Tuning an antibody Fv against bacterial initiation factor IF-1

The starting design is an antibody Fv that sits against one face of translation initiation factor IF-1, a small bacterial protein that helps the ribosome begin protein synthesis. Everything said here about structures and binding comes from computational prediction, not from measurement.

Target sequence: MPKDDLVNVEGKISNLSGGGVYSITLENGLEISARLCGKMKRFKIKVVVGDRVTVGVSPYDPTHGLILHRHKF

Starting design: VH: QVQLVQSGAEVKKPGASVKVSCETSGYISSTDTISWVRQAPGHGLEWMGWILLIPGITNYAQKLQGRVTMTTDTSTSTAYMELRSLRSDDTAVYYCARANFLTRILRYWGQGTLVTVSS VL: DIQMTQSPSSVSASVGDRVTITCRASQGISNRLAWFQHKPGKAPKLLIYAASKLQSGVPSRFSGSGSGTDFTLTISSLQPEDFATYYCQQSYSGAFTFGQGTRLEIK

Folding the sequences together gives this model.
Amino acid sequence: MPKDDLVNVEGKISNLSGGGVYSITLENGLEISARLCGKMKRFKIKVVVGDRVTVGVSPYDPTHGLILHRHKF
Amino acid sequence: QVQLVQSGAEVKKPGASVKVSCETSGYISSTDTISWVRQAPGHGLEWMGWILLIPGITNYAQKLQGRVTMTTDTSTSTAYMELRSLRSDDTAVYYCARANFLTRILRYWGQGTLVTVSS
Amino acid sequence: DIQMTQSPSSVSASVGDRVTITCRASQGISNRLAWFQHKPGKAPKLLIYAASKLQSGVPSRFSGSGSGTDFTLTISSLQPEDFATYYCQQSYSGAFTFGQGTRLEIK
């Protein structure tokens, strides 16, 4: 599906699983897996447990998300 | 606590359209969906599609592509399913069911709406 | 679409019997399978989700098992209120599909 079908959801990094996969706990308490978006990878942005992030999730493939932004504080 | 209330039964002629409403209660987030499921007499349950309540993104069953339109009115927390070009085999009870697109569990169901298509 | 095939199509049983209904997916769906009970004039009722997790308020005589492509719903001791049609449903893909149903009737 096109990237413009992503739904942005807010959450916190809950675990760093290795291999570039992060566990995110969403505001509703659900957990999903996500990877950093290409921009964040190219700029070598790192995230740690507790960071607030915006995750793009496709309703058509909702088990895997894309971390789009790390919020400061 | 989530409740879904559907519009009343309808009788339609072949070739007409029908629009069924489903009003949902409770908090609505950007991950909440309404699925539409129907059952024709003597047949099993058939999933028709879902709509993401905010902002109204849809996914339709392939066999209904081109005949079904699902919409939402966020001000009234109501989802709609419109089925066009009705045929006699569209006679069924139509249900709405609420889920979250992340978990995809159809836990809450409306009471059903009987649509009868007859000449 | 992912096809879901239930077996048997119908079963006649007596109160107290153990009944097993199977569901096979046309491809692997992990544990993304639910079981529903459906009685005439009522909305479908969720029994089992995630293949084996019992929905709140559902009697413990209902259980589910399986992963991948093969799934089973078991009713350990039938009660009069259990005579209904049962459906499996996959939620692995963005498009859901139901099995064709298994009708459980009084012998």

Binder residues carry the prefix H: for the heavy chain or L: for the light chain, and residues without a prefix belong to the target. Numbering runs sequentially along each chain and follows no antibody scheme.

At the start, two heavy-chain regions make the main contacts. CDR-H2 gathers around a target loop: H:Trp50 rests against Pro59 and Tyr60, H:Ile57 and H:Asn59 also lie against Tyr60, and the backbone of H:Thr58 hydrogen-bonds to that tyrosine. CDR-H3 covers the neighbouring nonpolar surface. H:Phe101 touches the strand residues Val7 and Val57 along with Pro59 and Pro62, H:Leu102 meets Leu26 and Val57, and H:Arg104 leans on Pro62. Each round alters the running best, initially this design, and is compared with it.

Round 1. Together, H:T103D in CDR-H3 and L:G94S in CDR-L3 are predicted to be beneficial. H:Thr103 only grazes Leu30, and the aspartate is similarly peripheral, brushing Asn28 and Leu30. L:Gly94 hardly reaches Tyr60, whereas serine supplies a small side chain that settles against it. Elsewhere, H:Arg104 gains hydrogen bonds to the backbone of Pro59 and Tyr60. A closer hold on this target loop plausibly explains the gain, although neither change can be credited alone. Both are carried forward in the new running best.

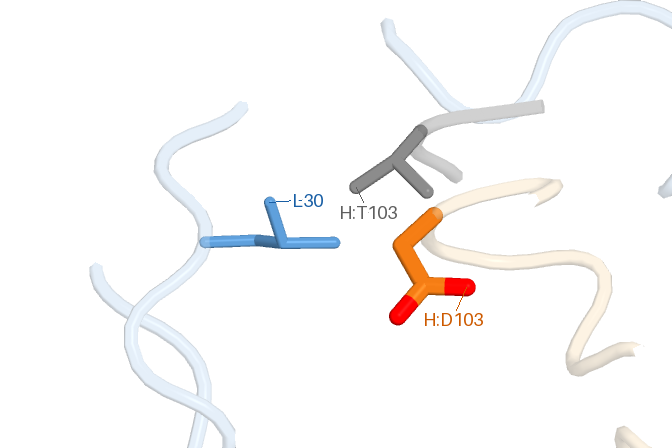
H:T103D near the target's Leu30, with the old side chain in gray, the new one in orange and target residues in blue. In every panel, a dashed line is a polar contact in that particular model; the text goes by what most predictions agree on, which may be fewer bonds.

Round 2. H:A99S, at the base of CDR-H3, is predicted to be neutral. Neither alanine nor serine makes a lasting contact with the target, so the added hydroxyl has no evident partner there and seems small enough to be accommodated. The running best keeps H:Ala99.

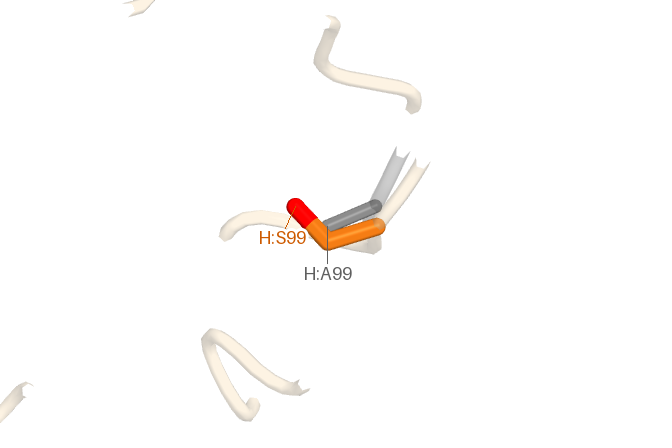
H:A99S, with no target residue near enough to be drawn.

Round 3. The CDR-H2 change H:L52D is predicted to be strongly deleterious. In the running best, H:Leu52 lies against Pro59; with aspartate, the complex has no reliable predicted arrangement. A carboxylate is costly to remove from water, and a proline ring offers it no hydrogen-bond donor in return, which may explain the loss. The leucine stays.

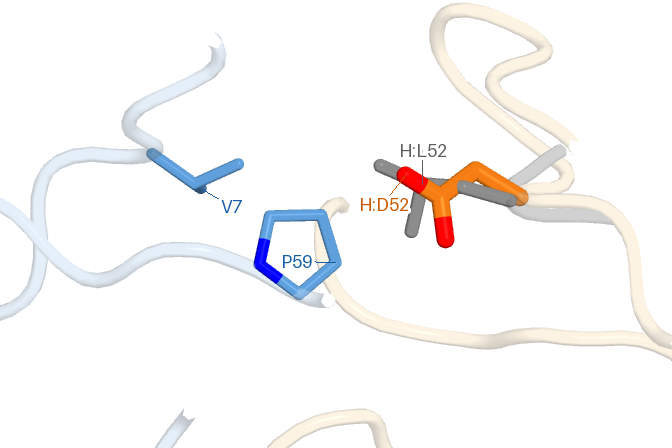
H:L52D overlaid on the earlier design's pose, with Val7 and Pro59 of the target.

Round 4. A strongly deleterious effect is predicted for H:D103N. The aspartate lightly touches Asn28 and Leu30, while the asparagine brushes only Leu30. The binder also shifts on the target, and neighbouring H:Leu102 loses its contact with Leu26. The two side chains are nearly the same shape, so the charge or hydrogen-bonding pattern of aspartate may help position CDR-H3, but its faint target contacts do not explain so large an effect. H:Asp103 is retained.

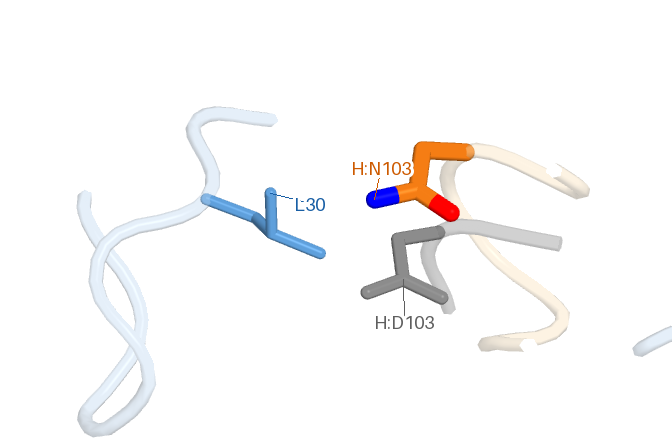
H:D103N beside the target's Leu30.

Round 5. H:L102P in CDR-H3 is predicted to be highly deleterious. In the running best, the leucine reaches Val9 and Leu26, two nonpolar strand residues, and the proline variant cannot be placed on the target with confidence. Proline has a shorter reach, restricts the backbone and lacks an amide hydrogen, so it could both uncover this patch and distort the loop. The change is discarded.

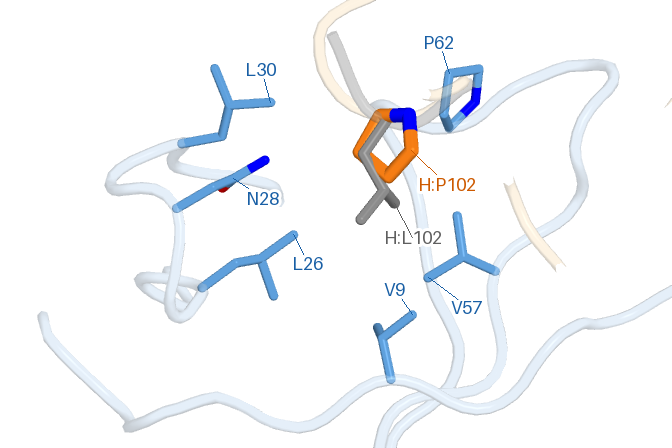
H:L102P overlaid on the earlier design's pose, with Val9, Leu26, Asn28, Leu30, Val57 and Pro62 of the target.

Round 6. Pairing H:N59D in CDR-H2 with H:F101Y in CDR-H3 is predicted to be strongly deleterious. Beforehand, H:Asn59 lies against Tyr60, and H:Phe101 sits among Val7, Val57, Pro59 and Pro62. Afterwards no dependable pose emerges. One change puts a negative charge beside an aromatic ring, and the other adds a hydroxyl in hydrophobic surroundings. Either could be costly, and this round cannot separate them. Neither is kept.

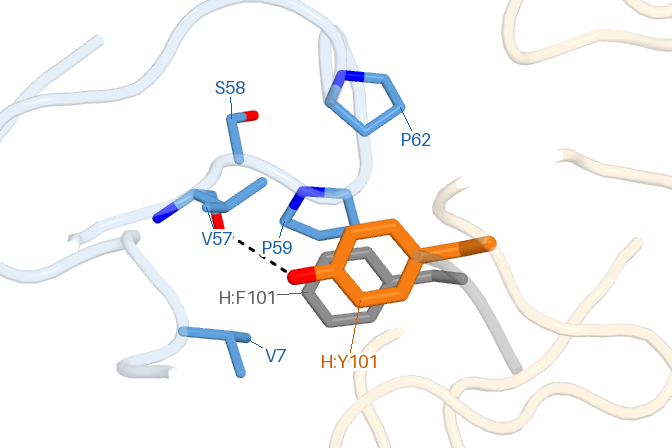
H:F101Y with the target's Val7, Val57, Ser58, Pro59 and Pro62.

Round 7. For H:L52W, the prediction is strongly deleterious. The leucine's contact with Pro59 gives way to a complex with no trustworthy pose. Tryptophan is largely nonpolar, but its rigid double ring is probably too bulky for this spot. Taken with the aspartate result, this suggests that both size and polarity matter here. H:Leu52 remains.

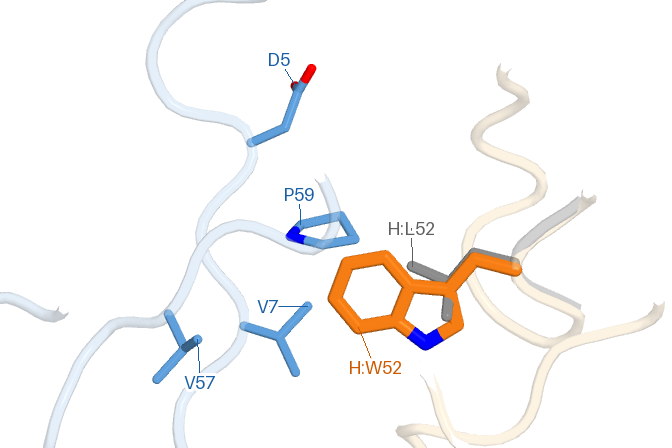
H:L52W overlaid on the earlier design's pose, with Asp5, Val7, Val57 and Pro59 of the target.

Round 8. The combination of H:L52I and H:R104S is predicted to be deleterious. Isoleucine preserves the contact that leucine makes with Pro59. Serine, however, has no stable target contact, whereas H:Arg104 hydrogen-bonds to the backbone of Pro59 and Tyr60 and rests on Pro62. Arginine suits such a loop because its long chain can lie along a proline while its tip donates hydrogen bonds to carbonyls. Its removal is the likelier cause, though the changes are not tested separately. Both are dropped.

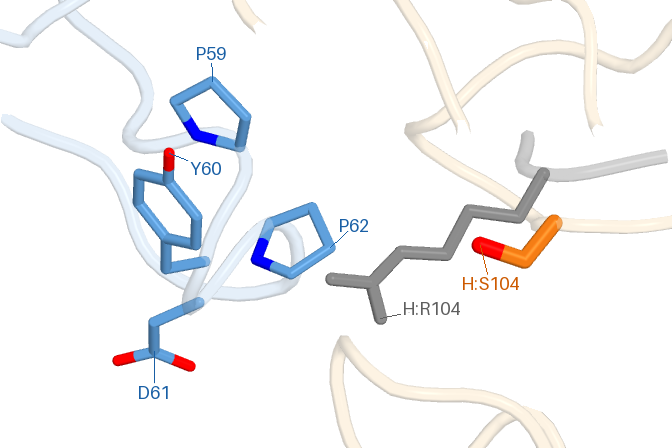
H:R104S beside the target loop of Pro59, Tyr60, Asp61 and Pro62.

Round 9. In CDR-H1, H:S30Y is predicted to be neutral. Serine just skims Val7, and the much larger tyrosine does no more. The position appears to lie at the rim, where there is room for a ring but little target surface for it to cover. The running best is unchanged.

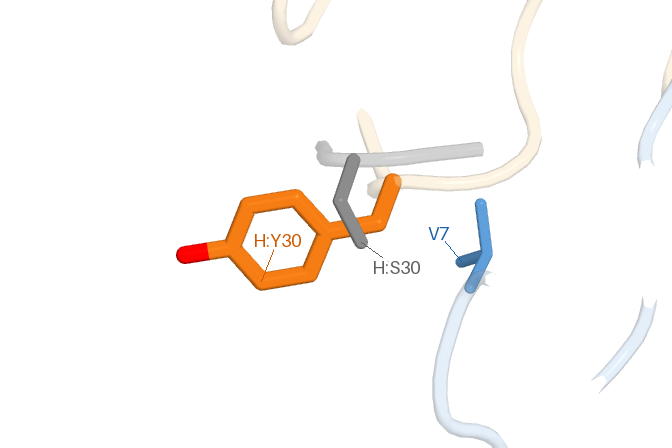
H:S30Y near the target's Val7.

Round 10. H:N59V is predicted to be deleterious. Valine still lies against Tyr60, as the asparagine does, but two neighbours lose their hold on that residue: H:Trp50 no longer touches it, and the backbone hydrogen bond from H:Thr58 disappears. The branched side chain may alter how the tyrosine sits against CDR-H2. A change can thus keep its own contact while disturbing those around it. H:Asn59 stays.

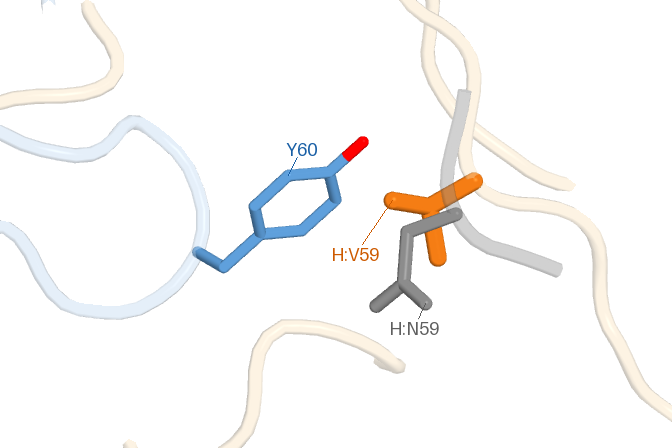
H:N59V next to the target's Tyr60.

Round 11. Made together, H:L102Q and L:S94D are predicted to be severely deleterious. In the running best, H:Leu102 covers Val9 and Leu26 and L:Ser94 touches Tyr60, but the variant has no convincing pose. Glutamine brings a polar amide to a hydrophobic patch, and aspartate brings a negative charge near a loop that already contains Asp61. Both are plausible liabilities, with no way to divide the blame. Neither goes forward.

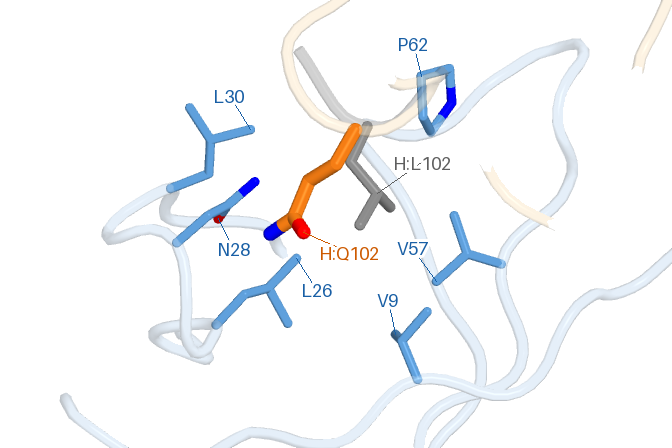
H:L102Q overlaid on the earlier design's pose, with Val9, Leu26, Asn28, Leu30, Val57 and Pro62 of the target.

Round 12. The prediction for H:W50V is strongly deleterious. The tryptophan spans Pro59 and Tyr60, and with valine the binder finds no reliable placement. Proline and tyrosine rings both pack well against a broad aromatic face, which valine cannot supply despite being hydrophobic. The tryptophan is kept.

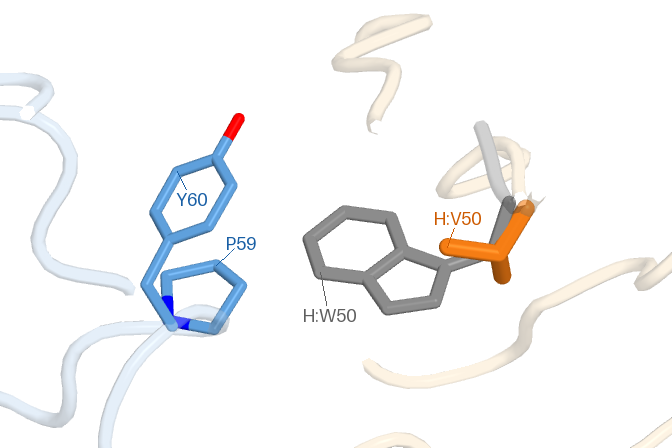
H:W50V with the target's Pro59 and Tyr60.

Round 13. H:L52I combined with H:L102I is predicted to be neutral. H:Ile52 keeps the contact with Pro59, while H:Ile102 touches Val7, Val9 and Val57 in place of leucine's Val9 and Leu26. The binder shifts: H:Trp50 trades Pro59 and Tyr60 for Pro62, H:Thr58 loses its hydrogen bond to Tyr60, H:Thr31 gains Val7 and H:Ile57 gains Pro59. Gains and losses seem to balance, suggesting that this nonpolar surface accepts similarly sized aliphatic groups in more than one arrangement. The running best keeps both leucines.

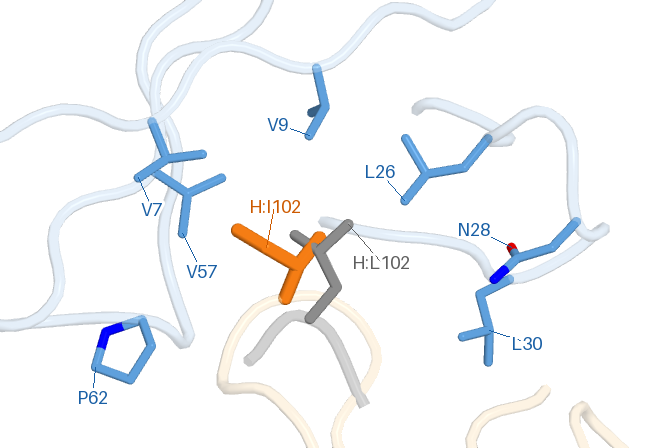
H:L102I among the target's Val7, Val9, Leu26, Asn28, Leu30, Val57 and Pro62.

Round 14. H:W50F is predicted to be deleterious. Phenylalanine holds on to Pro59 but loses the tryptophan's contact with Tyr60. Although H:Ile57 picks up Pro59, H:Arg104 loses its hydrogen bonds to the backbone of Pro59 and Tyr60. The penalty is milder than with valine, consistent with a single ring doing part of the work of the larger indole. H:Trp50 remains in place.

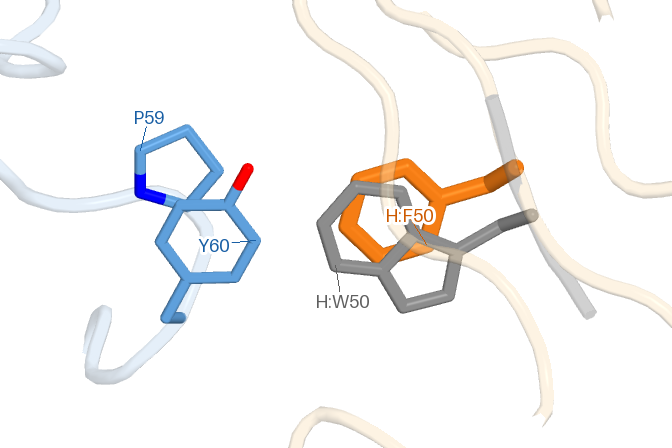
H:W50F against the target's Pro59 and Tyr60.

Round 15. A strongly deleterious outcome is predicted for H:L52S with L:S94D. The original residues touch Pro59 and Tyr60 respectively, and the variant yields no credible pose. Serine removes most of the nonpolar bulk at H:52, while aspartate again adds charge beside the target loop. L:S94D has now appeared in two unfavorable pairs, but each partner could account for the loss on its own, so the case against it is unproven. Both changes are set aside.

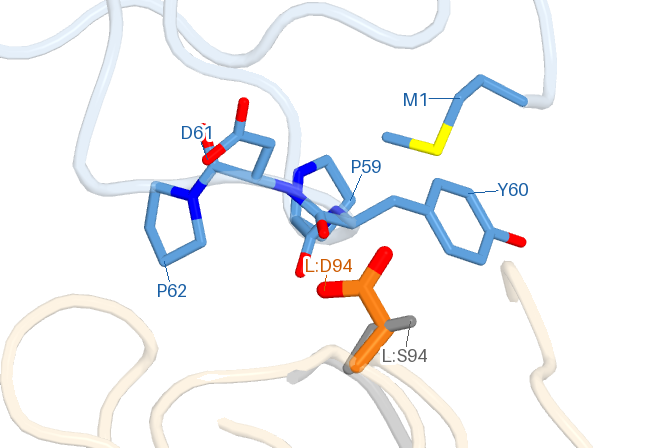
L:S94D overlaid on the earlier design's pose, with Met1, Pro59, Tyr60, Asp61 and Pro62 of the target.

Round 16. L:R32K in CDR-L1 is predicted to be neutral. The arginine makes only glancing contact with Leu30, Glu31 and Thr63, and the lysine, which keeps the positive charge, makes none that persists. H:Leu52 also loses its contact with Pro59. Evidently none of these contacts is essential, and the running best keeps the arginine.

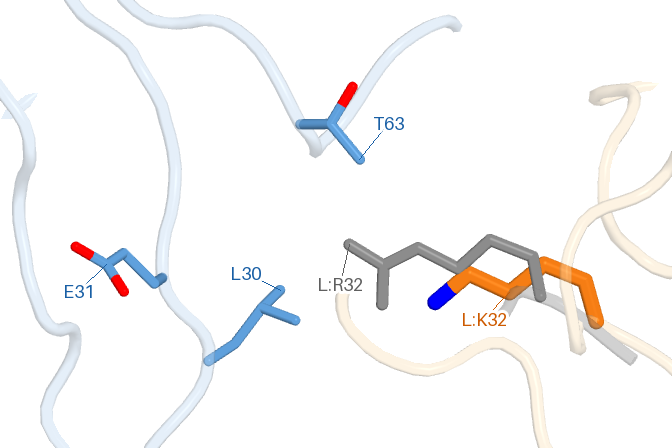
L:R32K near the target's Leu30, Glu31 and Thr63.

Round 17. H:P55K in CDR-H2 is predicted to be strongly beneficial. The proline has no lasting target contact, whereas the lysine hydrogen-bonds to the backbone of Leu6, extending the interface along the target's N-terminal segment. H:Ile57 gains contact with Pro59 as H:Leu52 loses it. The long, flexible lysine probably helps by reaching a partner that proline cannot. Its charge may also suit the nearby Asp4 and Asp5, although no salt bridge is seen, and removing proline may free the CDR to adjust. The change is carried forward.

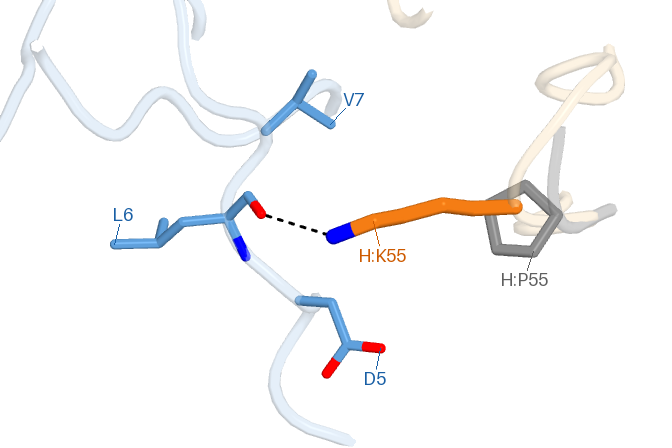
H:P55K beside the target's Asp5, Leu6 and Val7.

The overall best design is the product of round 17, differing from the start by H:P55K, H:T103D and L:G94S. It is predicted to be much better than the starting design, and its modelled interface is of moderate confidence.

Final design: VH: QVQLVQSGAEVKKPGASVKVSCETSGYISSTDTISWVRQAPGHGLEWMGWILLIKGITNYAQKLQGRVTMTTDTSTSTAYMELRSLRSDDTAVYYCARANFLDRILRYWGQGTLVTVSS VL: DIQMTQSPSSVSASVGDRVTITCRASQGISNRLAWFQHKPGKAPKLLIYAASKLQSGVPSRFSGSGSGTDFTLTISSLQPEDFATYYCQQSYSSAFTFGQGTRLEIK

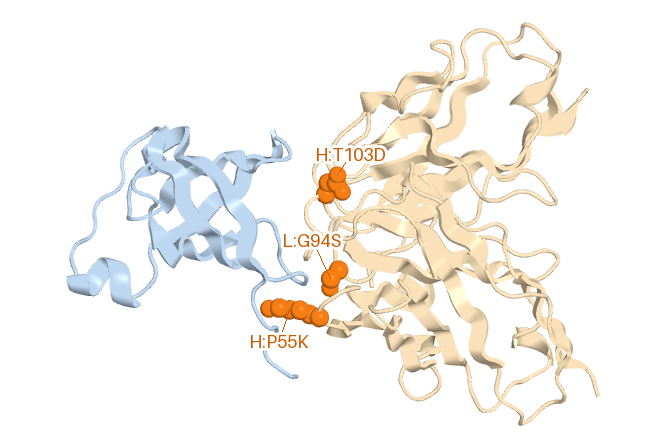
The whole final complex, with the target in pale blue, the binder in pale orange and the side chains that differ from the start as orange spheres.

The predictions favor a binder that surrounds the target loop from Pro59 to Pro62, especially Tyr60. That calls for a large aromatic at H:50, where tryptophan outperforms phenylalanine and valine, supported by H:Ile57, the H:Thr58 backbone and asparagine at H:59. Arginine at H:104 supplies hydrogen bonds to the loop's backbone, and a small serine at L:94 adds contact with Tyr60, though neither is tested alone.

On the adjoining hydrophobic surface of Val7, Val9, Leu26 and Val57, the favored designs keep phenylalanine at H:101 and a medium aliphatic side chain at H:102. A similar side chain suits H:52, probably for its fit within CDR-H2 as much as for its dispensable contact with Pro59. At the edges, the predictions favor lysine at H:55, reaching the Leu6 backbone, and aspartate over asparagine at H:103. The changes tried at H:30, H:99 and L:32 make little difference.

The predictions argue against shrinking H:50, placing charge or great bulk at H:52, putting valine at H:59 and putting proline at H:102. Adding polarity or charge at H:59, H:101, H:102 or L:94, or serine at H:52, also looks risky, although that evidence comes only from paired changes.